Mutation trials on a minibinder against a Nocardioides barstar-domain protein

The target is a barstar (barnase inhibitor) domain-containing protein from Nocardioides, possibly just one domain of it.

Target sequence: MKTVRLDTADTDAREEVLARLGVALGFPAHYGRNLDALADCLAELAEPTGLEWSGWQTLQADDPTGFGRIMLVLDDRTDAEPAFAVWLLEPTD

Starting minibinder sequence: VSDDDLTEDEAVRRFFDSNPDFRRELREYIERIAEAGSEEERFEAGRALMRFLVEAFEEHLRRLED

Modelled complex:
């Protein structure tokens, strides 16, 4: 399983989190910073992938609706193949 | 834009911050990820935490409609 790391401790902006998700997961340059684009690009993952997400608490605290909607998209992808996992880790401040 | 947007964000934040049962369960899920002894256990711990958070978020949105 390929493991990628995402750190968002220094941002509370959902667009920046979406941008960093695209970088961490290797999405193409035409990836928009929105939930539909995230879902589409997640569906194109070609190998088992794990996402280690540290610092997620900043977005959750400042934009809980945005955090929740991103989590819904990620969770929906975890039901599909190739396998996809998200690990919400301790804050790294 | 309306006060409804601000109220929704505040309500979700208050649910997470002031619910001691939720915060205790959240801590237990995070600890299971850290304590996983195999990659299979770590995978399952991650899925469990994801589902816990998603379910809590969806339930809170449903309460706002009432």
């Amino acid at each position: 399983m390929k493991t990628v790391r995402l750190d968002t401790a220094d941002t509370d902006a959902r667009e920046e989190v979406l941008a960093r998700l695209g970088v961490a997961l290797g999405f193409p340059a035409h990836y928009g910073r929105n939930l539909d684009a995230l879902a589409d690009c997640l569906a194109e993952l070609a190998e088992p992938t794990g996402l280690e997400w540290s610092g997620w608490q900043t977005l959750q605290a400042d934009d809980p609706t945005g955090f929740g909607r991103i989590m819904l998209v990620l969770d929906d992808r975890t039901d599909a193949e190739p396998a996809f996992a998200v690990w919400l880790l301790e804050p790294t401040d | 834009v309306s006060d409804d947007d601000l109220t929704e964000d505040e309500a979700v934040r208050r649910f997470f911050d002031s619910n001691p049962d939720f915060r205790r369960e959240l801590r237990e899920y995070i600890e299971r990820i850290a304590e996983a002894g195999s990659e299979e256990e770590r995978f399952e711990a991650g899925r469990a935490l994801m589902r816990f958070l998603v379910e809590a978020f969806e339930e809170h949105l449903r309460r706002l409609e009432d």

All structures and changes in binding described here are computed predictions, and none has been measured.

Trial 1 makes V54A in the binder's third helix, where Val54 rests against the target's Met71, Leu72 and Asp75. Computed binding goes up, and the variant becomes the current lead. Ala54 keeps only the Asp75 contact in this model, while the binder gains hydrogen bonds from Arg13 to the backbone of target Asp62 and from the backbone of Arg51 to target Asp75. A smaller side chain may let the helix settle more comfortably against the target.

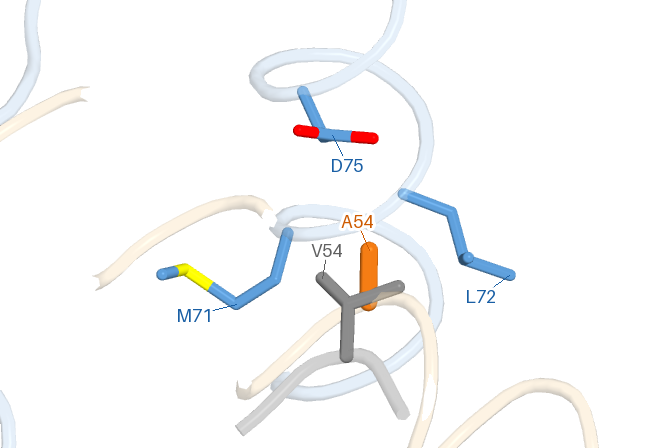
V54A beside target Met71, Leu72 and Asp75, with the old side chain in gray, the new one in orange and target residues in blue. Each close-up shows one of several predicted models, with close polar atoms joined by dashes; the text follows the consensus of the predictions, so the two can differ.

Trial 2 pairs E8D with M50V. Glu8, in the first helix, forms a salt bridge with target Arg69, and Met50, in the third, lies against target Met71, Leu74, Asp75 and Val86. The result is a better predicted binder, and both mutations are carried forward. Asp8 has no lasting partner, while Val50 keeps all of those neighbours except Met71. Binder Leu53 now meets target Phe67 and Met71, although binder Phe43 loses target Ala83 and Phe84. A compact valine may fit well enough to outweigh the lost salt bridge, but the two mutations are not tested separately.

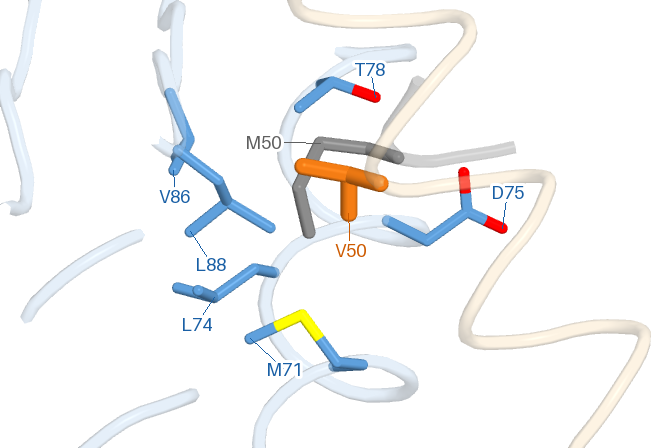
M50V among target Met71, Leu74, Asp75, Thr78, Val86 and Leu88.

Trial 3 tries I33V in the second helix, where Ile33 leans on target Trp87. Predicted affinity is essentially unchanged, so the current lead stays. Val33 still reaches the tryptophan, which suggests that isoleucine's extra methyl group adds little.

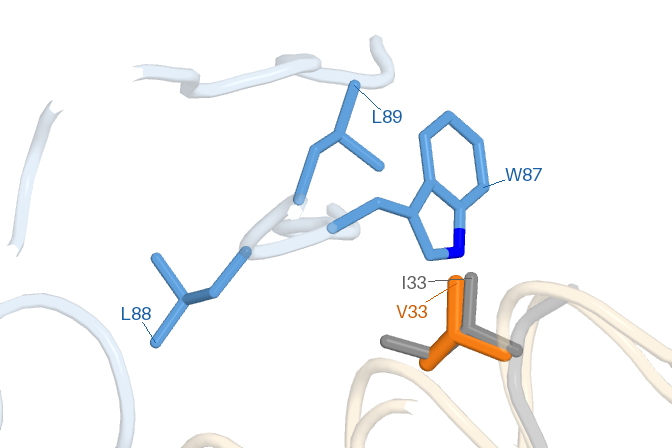
I33V next to target Trp87, Leu88 and Leu89.

Trial 4 combines R13L, F43M and L53P. Arg13 hydrogen-bonds to the backbone of target Ala61 and touches Pro64, Phe43 sits on target Ala85, and Leu53 covers target Phe67 and Met71. Computed binding goes down sharply, and the set is dropped. The binder can no longer be placed reliably, so its new contacts are unknown. Proline is a natural suspect because it breaks backbone hydrogen bonding within the third helix, though the other mutations may contribute.

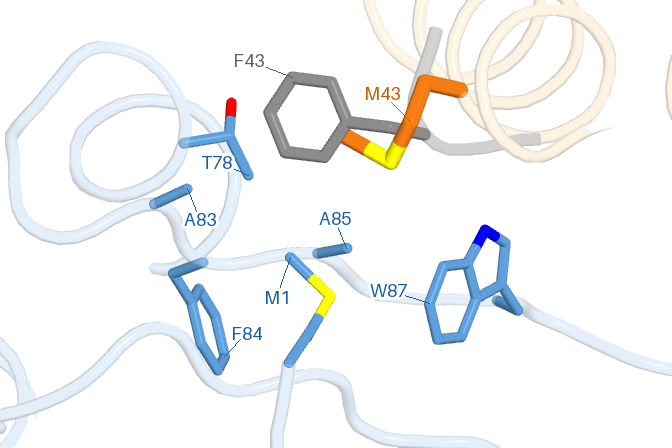
F43M, laid onto the earlier design's pose, near target Met1, Ala83, Phe84 and Ala85.

Trial 5 introduces I30V, R42Y, F43Y and G46P. Ile30 contacts target Trp56 and Glu90. Arg42 forms a salt bridge with target Glu52 and both lies against Trp87 and makes a backbone hydrogen bond to it. Phe43 meets target Ala85, and Gly46 grazes target Val86 and Trp87. This variant is a far poorer predicted binder and is not kept. No dependable bound arrangement emerges. Losing the arginine's charge pairing and putting proline into the helix are both plausible causes.

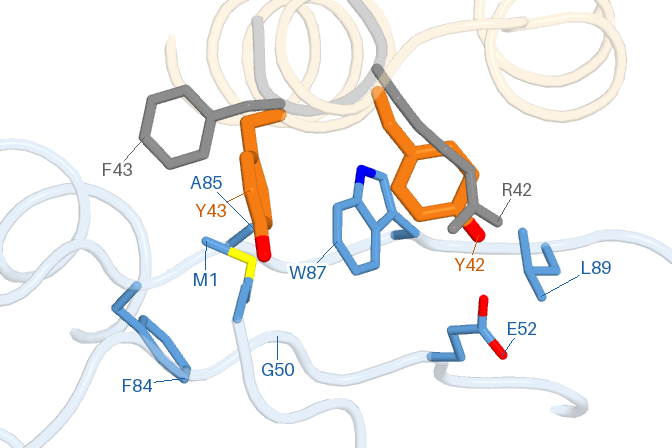
F43Y and R42Y, laid onto the earlier design's pose, near target Met1, Glu52, Ala85 and Trp87.

Trial 6 makes I30L alone, changing the second-helix residue that touches target Trp56 and Glu90. The mutation is predicted to be tolerated, with no clear gain, and is not adopted. Leu30 has the same partners, so the branching of the side chain seems to matter little in this setting.

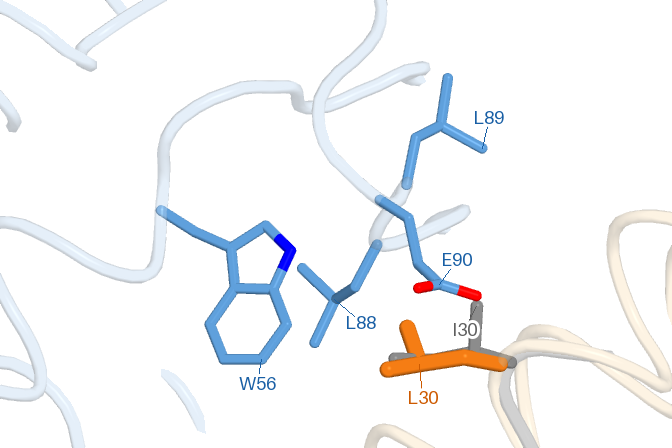
I30L beside target Trp56, Leu88, Leu89 and Glu90.

Trial 7 brings together D9Q, L26R, F43I and R47K. Asp9 hydrogen-bonds to target Thr65 but sits near the like charge of Asp63. Leu26 rests on target Trp56, Phe43 on target Ala85, and Arg47 pairs with target Asp79. Computed binding holds level, and the current lead is retained. Gln9 finds no steady partner, while Arg26 keeps Trp56 and adds a hydrogen bond to target Gln60. Ile43 touches target Met1 and Ala85, and Lys47 preserves the salt bridge while also engaging target Thr78. Gains and losses may cancel, or each may simply be small.

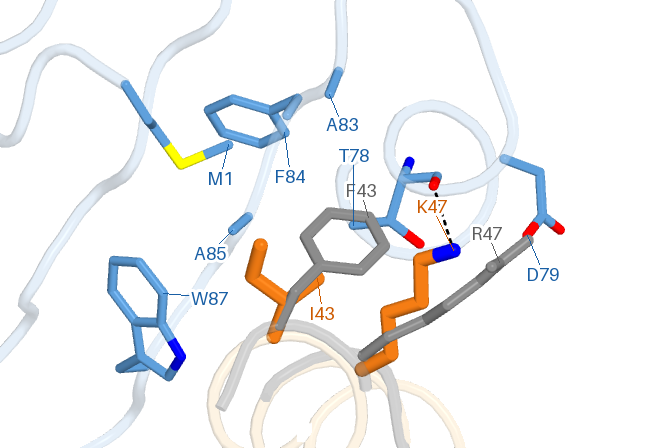
F43I and R47K with target Met1, Thr78, Asp79 and Ala85.

Trial 8 applies D8E, D9Q, L26Q and L53I. Asp8 has no stable contact, Asp9 bonds to target Thr65 close to Asp63, Leu26 touches target Trp56, and Leu53 lies on target Phe67 and Met71. Predicted affinity is higher, and all four mutations enter the current lead. The restored Glu8 brushes target Thr65 and Arg69. Gln9 hydrogen-bonds to Asp63 and Thr65 and nestles against target Pro64. Gln26 keeps Trp56 and bonds to target Gln60, while Ile53 retains the leucine's partners. Binder Val12 and Phe16 also gain contacts along this part of the target. Replacing a repelling carboxylate with an amide that can donate hydrogen bonds is an attractive explanation. However, the same D9Q makes no steady contact in trial 7, so any benefit probably depends on the accompanying residues.

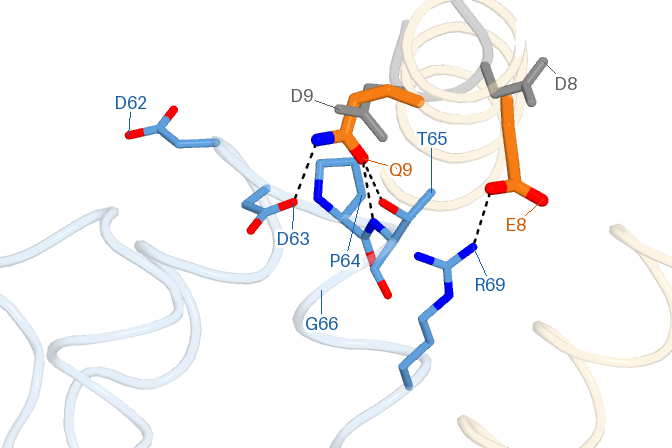
D9Q and D8E facing target Asp63, Pro64, Thr65 and Arg69.

Trial 9 groups D3A, I30L and I33V. Asp3 has no regular partner, Ile30 contacts target Trp56 and Glu90, and Ile33 contacts target Trp87. The combination is superior by the score and becomes the current lead. Ala3 remains unengaged, Val33 keeps Trp87, and Leu30 adds target Leu88 as binder Val50 loses it. The contacts do not readily explain the gain, since I30L and I33V each make no difference alone on an earlier lead. The pair may fit better together, or alanine may help by removing a negative charge or favoring the helix.

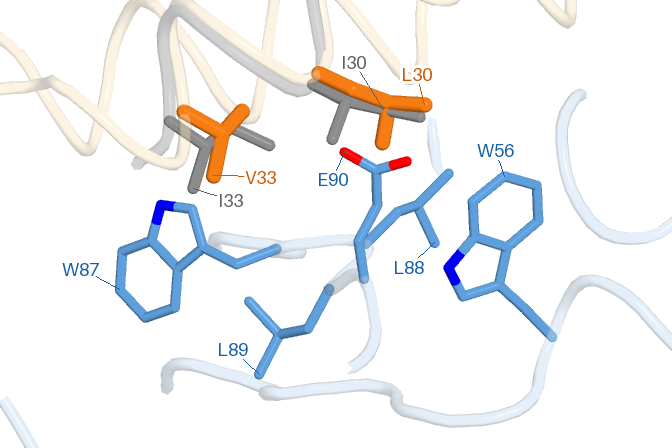
I30L and I33V against target Trp56, Trp87, Leu88 and Glu90.

Trial 10 tests F16M, R42M and G46I. Phe16 lies against target Gln60 and Pro64, Arg42 engages target Glu52 and Trp87, and Gly46 skims target Val86 and Trp87. The set is predicted to be severely damaging and is discarded. The model gives no trustworthy placement from which to read contacts. As in trial 5, Arg42 and Gly46 are replaced together, hinting that the salt bridge, the room glycine leaves for the target's strand, or both are important.

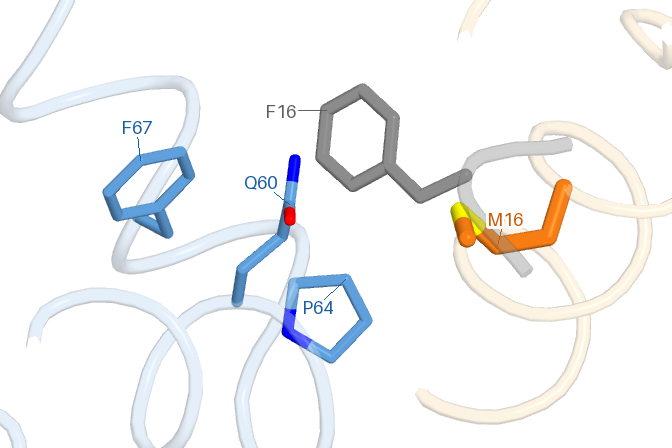
F16M, laid onto the earlier design's pose, near target Gln60, Pro64 and Phe67.

Trial 11 makes F16Y, D17V and F22Y. Phe16 rests on target Gln60 and Pro64, whereas Asp17 only just reaches target Ala61 and Phe22 only just reaches Gln60. Predicted affinity is lower, and the current lead stands. Val17 now touches Gln60 and Tyr22 hydrogen-bonds to it, but Tyr16 makes only glancing contacts, and target Met71 shifts from binder Ala54 to Val50. The additions around Gln60 may fail to compensate for a less snug ring at position 16.

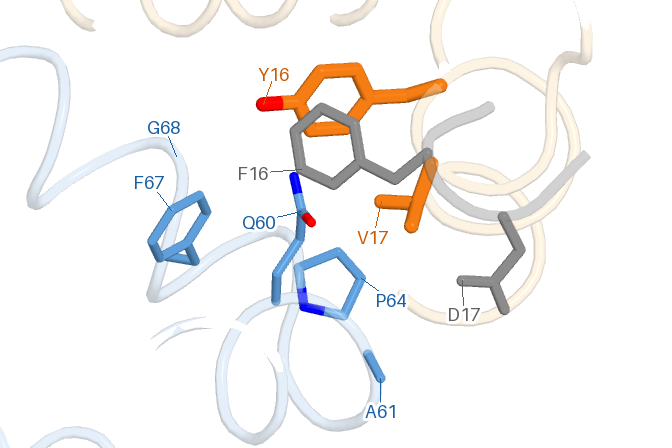
F16Y and D17V near target Gln60, Ala61, Pro64 and Gly68.

Trial 12 combines R32A in the second helix with D66A at the binder's C terminus, and neither original residue holds on to the target. Computed binding is about the same, so the mutations are left behind. The alanines make no steady contact either, as expected for positions outside the interface.

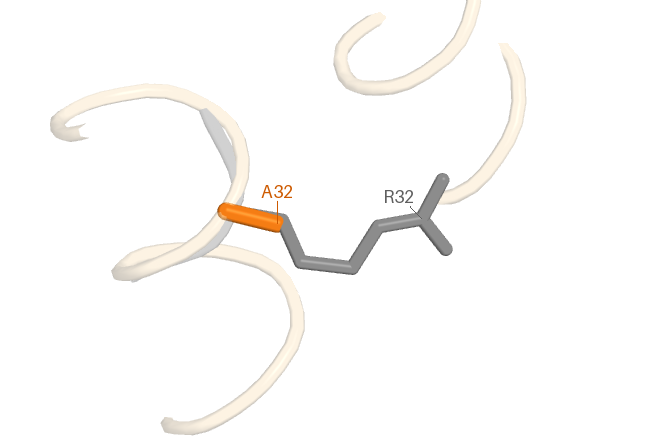
R32A, with no target residue close enough to be drawn.

Trial 13 shortens a third-helix side chain with E58D, where Glu58 lies against target Leu72. The variant is neither a better nor a poorer predicted binder and is not taken up. Asp58 scarcely reaches the leucine, suggesting that this contact is worth little.

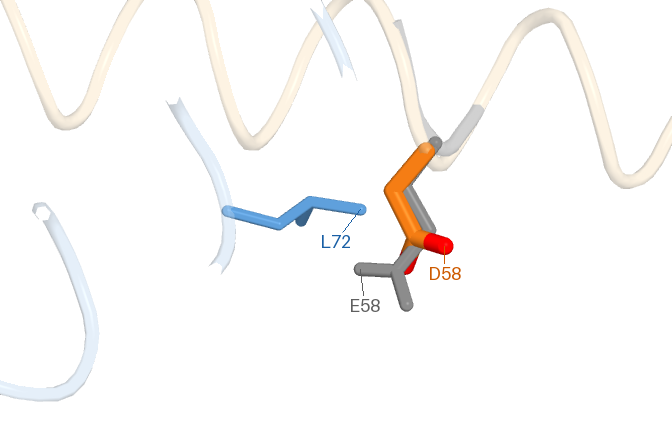
E58D beside target Leu72.

Trial 14 isolates R47K, at the arginine that forms a salt bridge with target Asp79. The exchange is predicted to be tolerated, without advantage, and Arg47 stays. Lys47 maintains the bridge and touches target Thr78. Together with trial 7, this suggests that either positive side chain serves here.

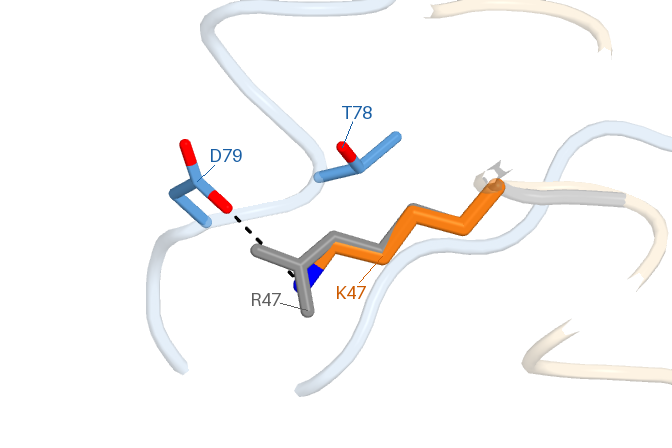
R47K beside target Thr78 and Asp79.

Trial 15 makes R51L one helical turn further on, where Arg51 lies against target Asp75 and forms salt bridges with both Asp75 and Asp79. Computed binding goes down, and the mutation is rejected. Leu51 merely grazes Asp75. Nearby, binder Val50 trades target Leu74 for Met71, which binder Ala54 loses. The likeliest reason is that leucine cannot complement the two negative charges on this face of the target's helix.

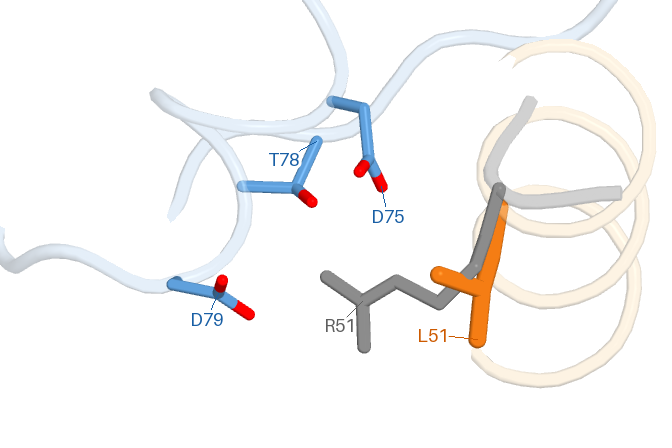
R51L opposite target Asp75, Thr78 and Asp79.

Trial 16 combines Q9L, L49I, V50F and F57R. Gln9 hydrogen-bonds to target Asp63 and Thr65, and Leu49 touches target Leu88. Val50 sits among target Leu74, Asp75 and Val86, and Phe57 spreads over target Thr65, Gly68, Arg69 and Leu72. Predicted affinity is far lower, and none of the mutations is kept. With no credible model of the complex, the causes are conjecture: Leu9 cannot make side-chain hydrogen bonds, Arg57 brings a positive charge near target Arg69, and a rigid ring at position 50 may crowd a site that accepts valine or flexible methionine.

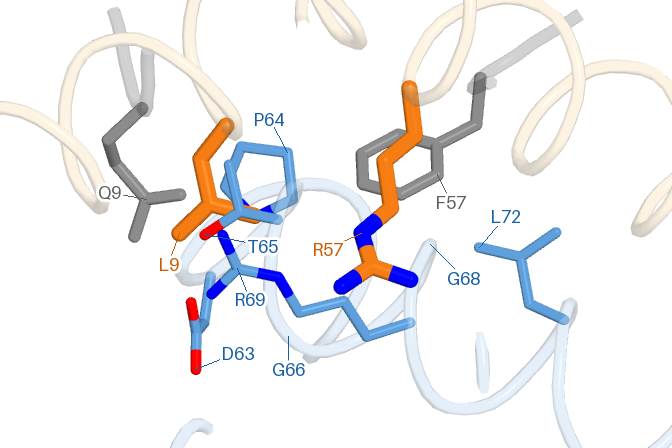
Q9L and F57R, laid onto the earlier design's pose, near target Asp63, Thr65, Gly68, Arg69 and Leu72.

The best design overall comes from trial 9. It is a far better predicted binder than the start, and its interface is modelled with confidence. It carries D3A, D9Q, L26Q, I30L, I33V, M50V, L53I and V54A, with position 8 back at glutamate.

Final sequence: VSADDLTEQEAVRRFFDSNPDFRREQREYLERVAEAGSEEERFEAGRALVRFIAEAFEEHLRRLED

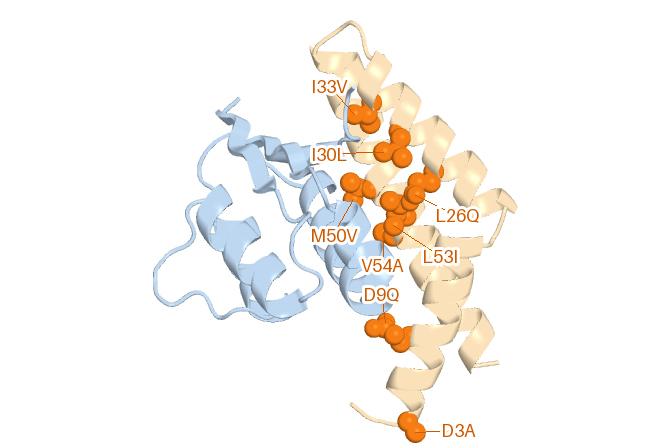
The whole final complex, with the target in pale blue, the binder in pale orange and the side chains that differ from the start as orange spheres.

The predictions favor a binder whose third helix offers compact nonpolar side chains to the target's helix and neighbouring strand. Binder Val50 meets target Leu74 and Val86, Ile53 meets Phe67 and Met71, and Ala54 meets Met71, Leu72 and Asp75 in the final model, with binder Leu49 and Phe57 on either side. Of these, only alanine at 54 is shown to help on its own. Positive charges should face the target's acidic residues: arginine at 51 for Asp75 and Asp79, which has the clearest support, arginine or lysine at 47 for Asp79, and probably arginine at 42 for Glu52.

On the first helix, the favored design uses a neutral hydrogen-bonding Gln9 beside target Asp63 and Thr65, Arg13 against the target backbone, and Phe16 over target Gln60 and Pro64. Glu8 pairs with target Arg69 in the final model, though that bridge appears dispensable. On the second helix, Gln26 bonds to target Gln60, and aliphatic residues at 30 and 33 cover target Trp56 and Trp87. The predictions argue against leucine at 51. With less certainty, because these mutations come only in groups, they also argue against proline in the third helix, replacing Arg42 and Gly46, tyrosine at 16, a bulky ring at 50 and a positive charge at 57.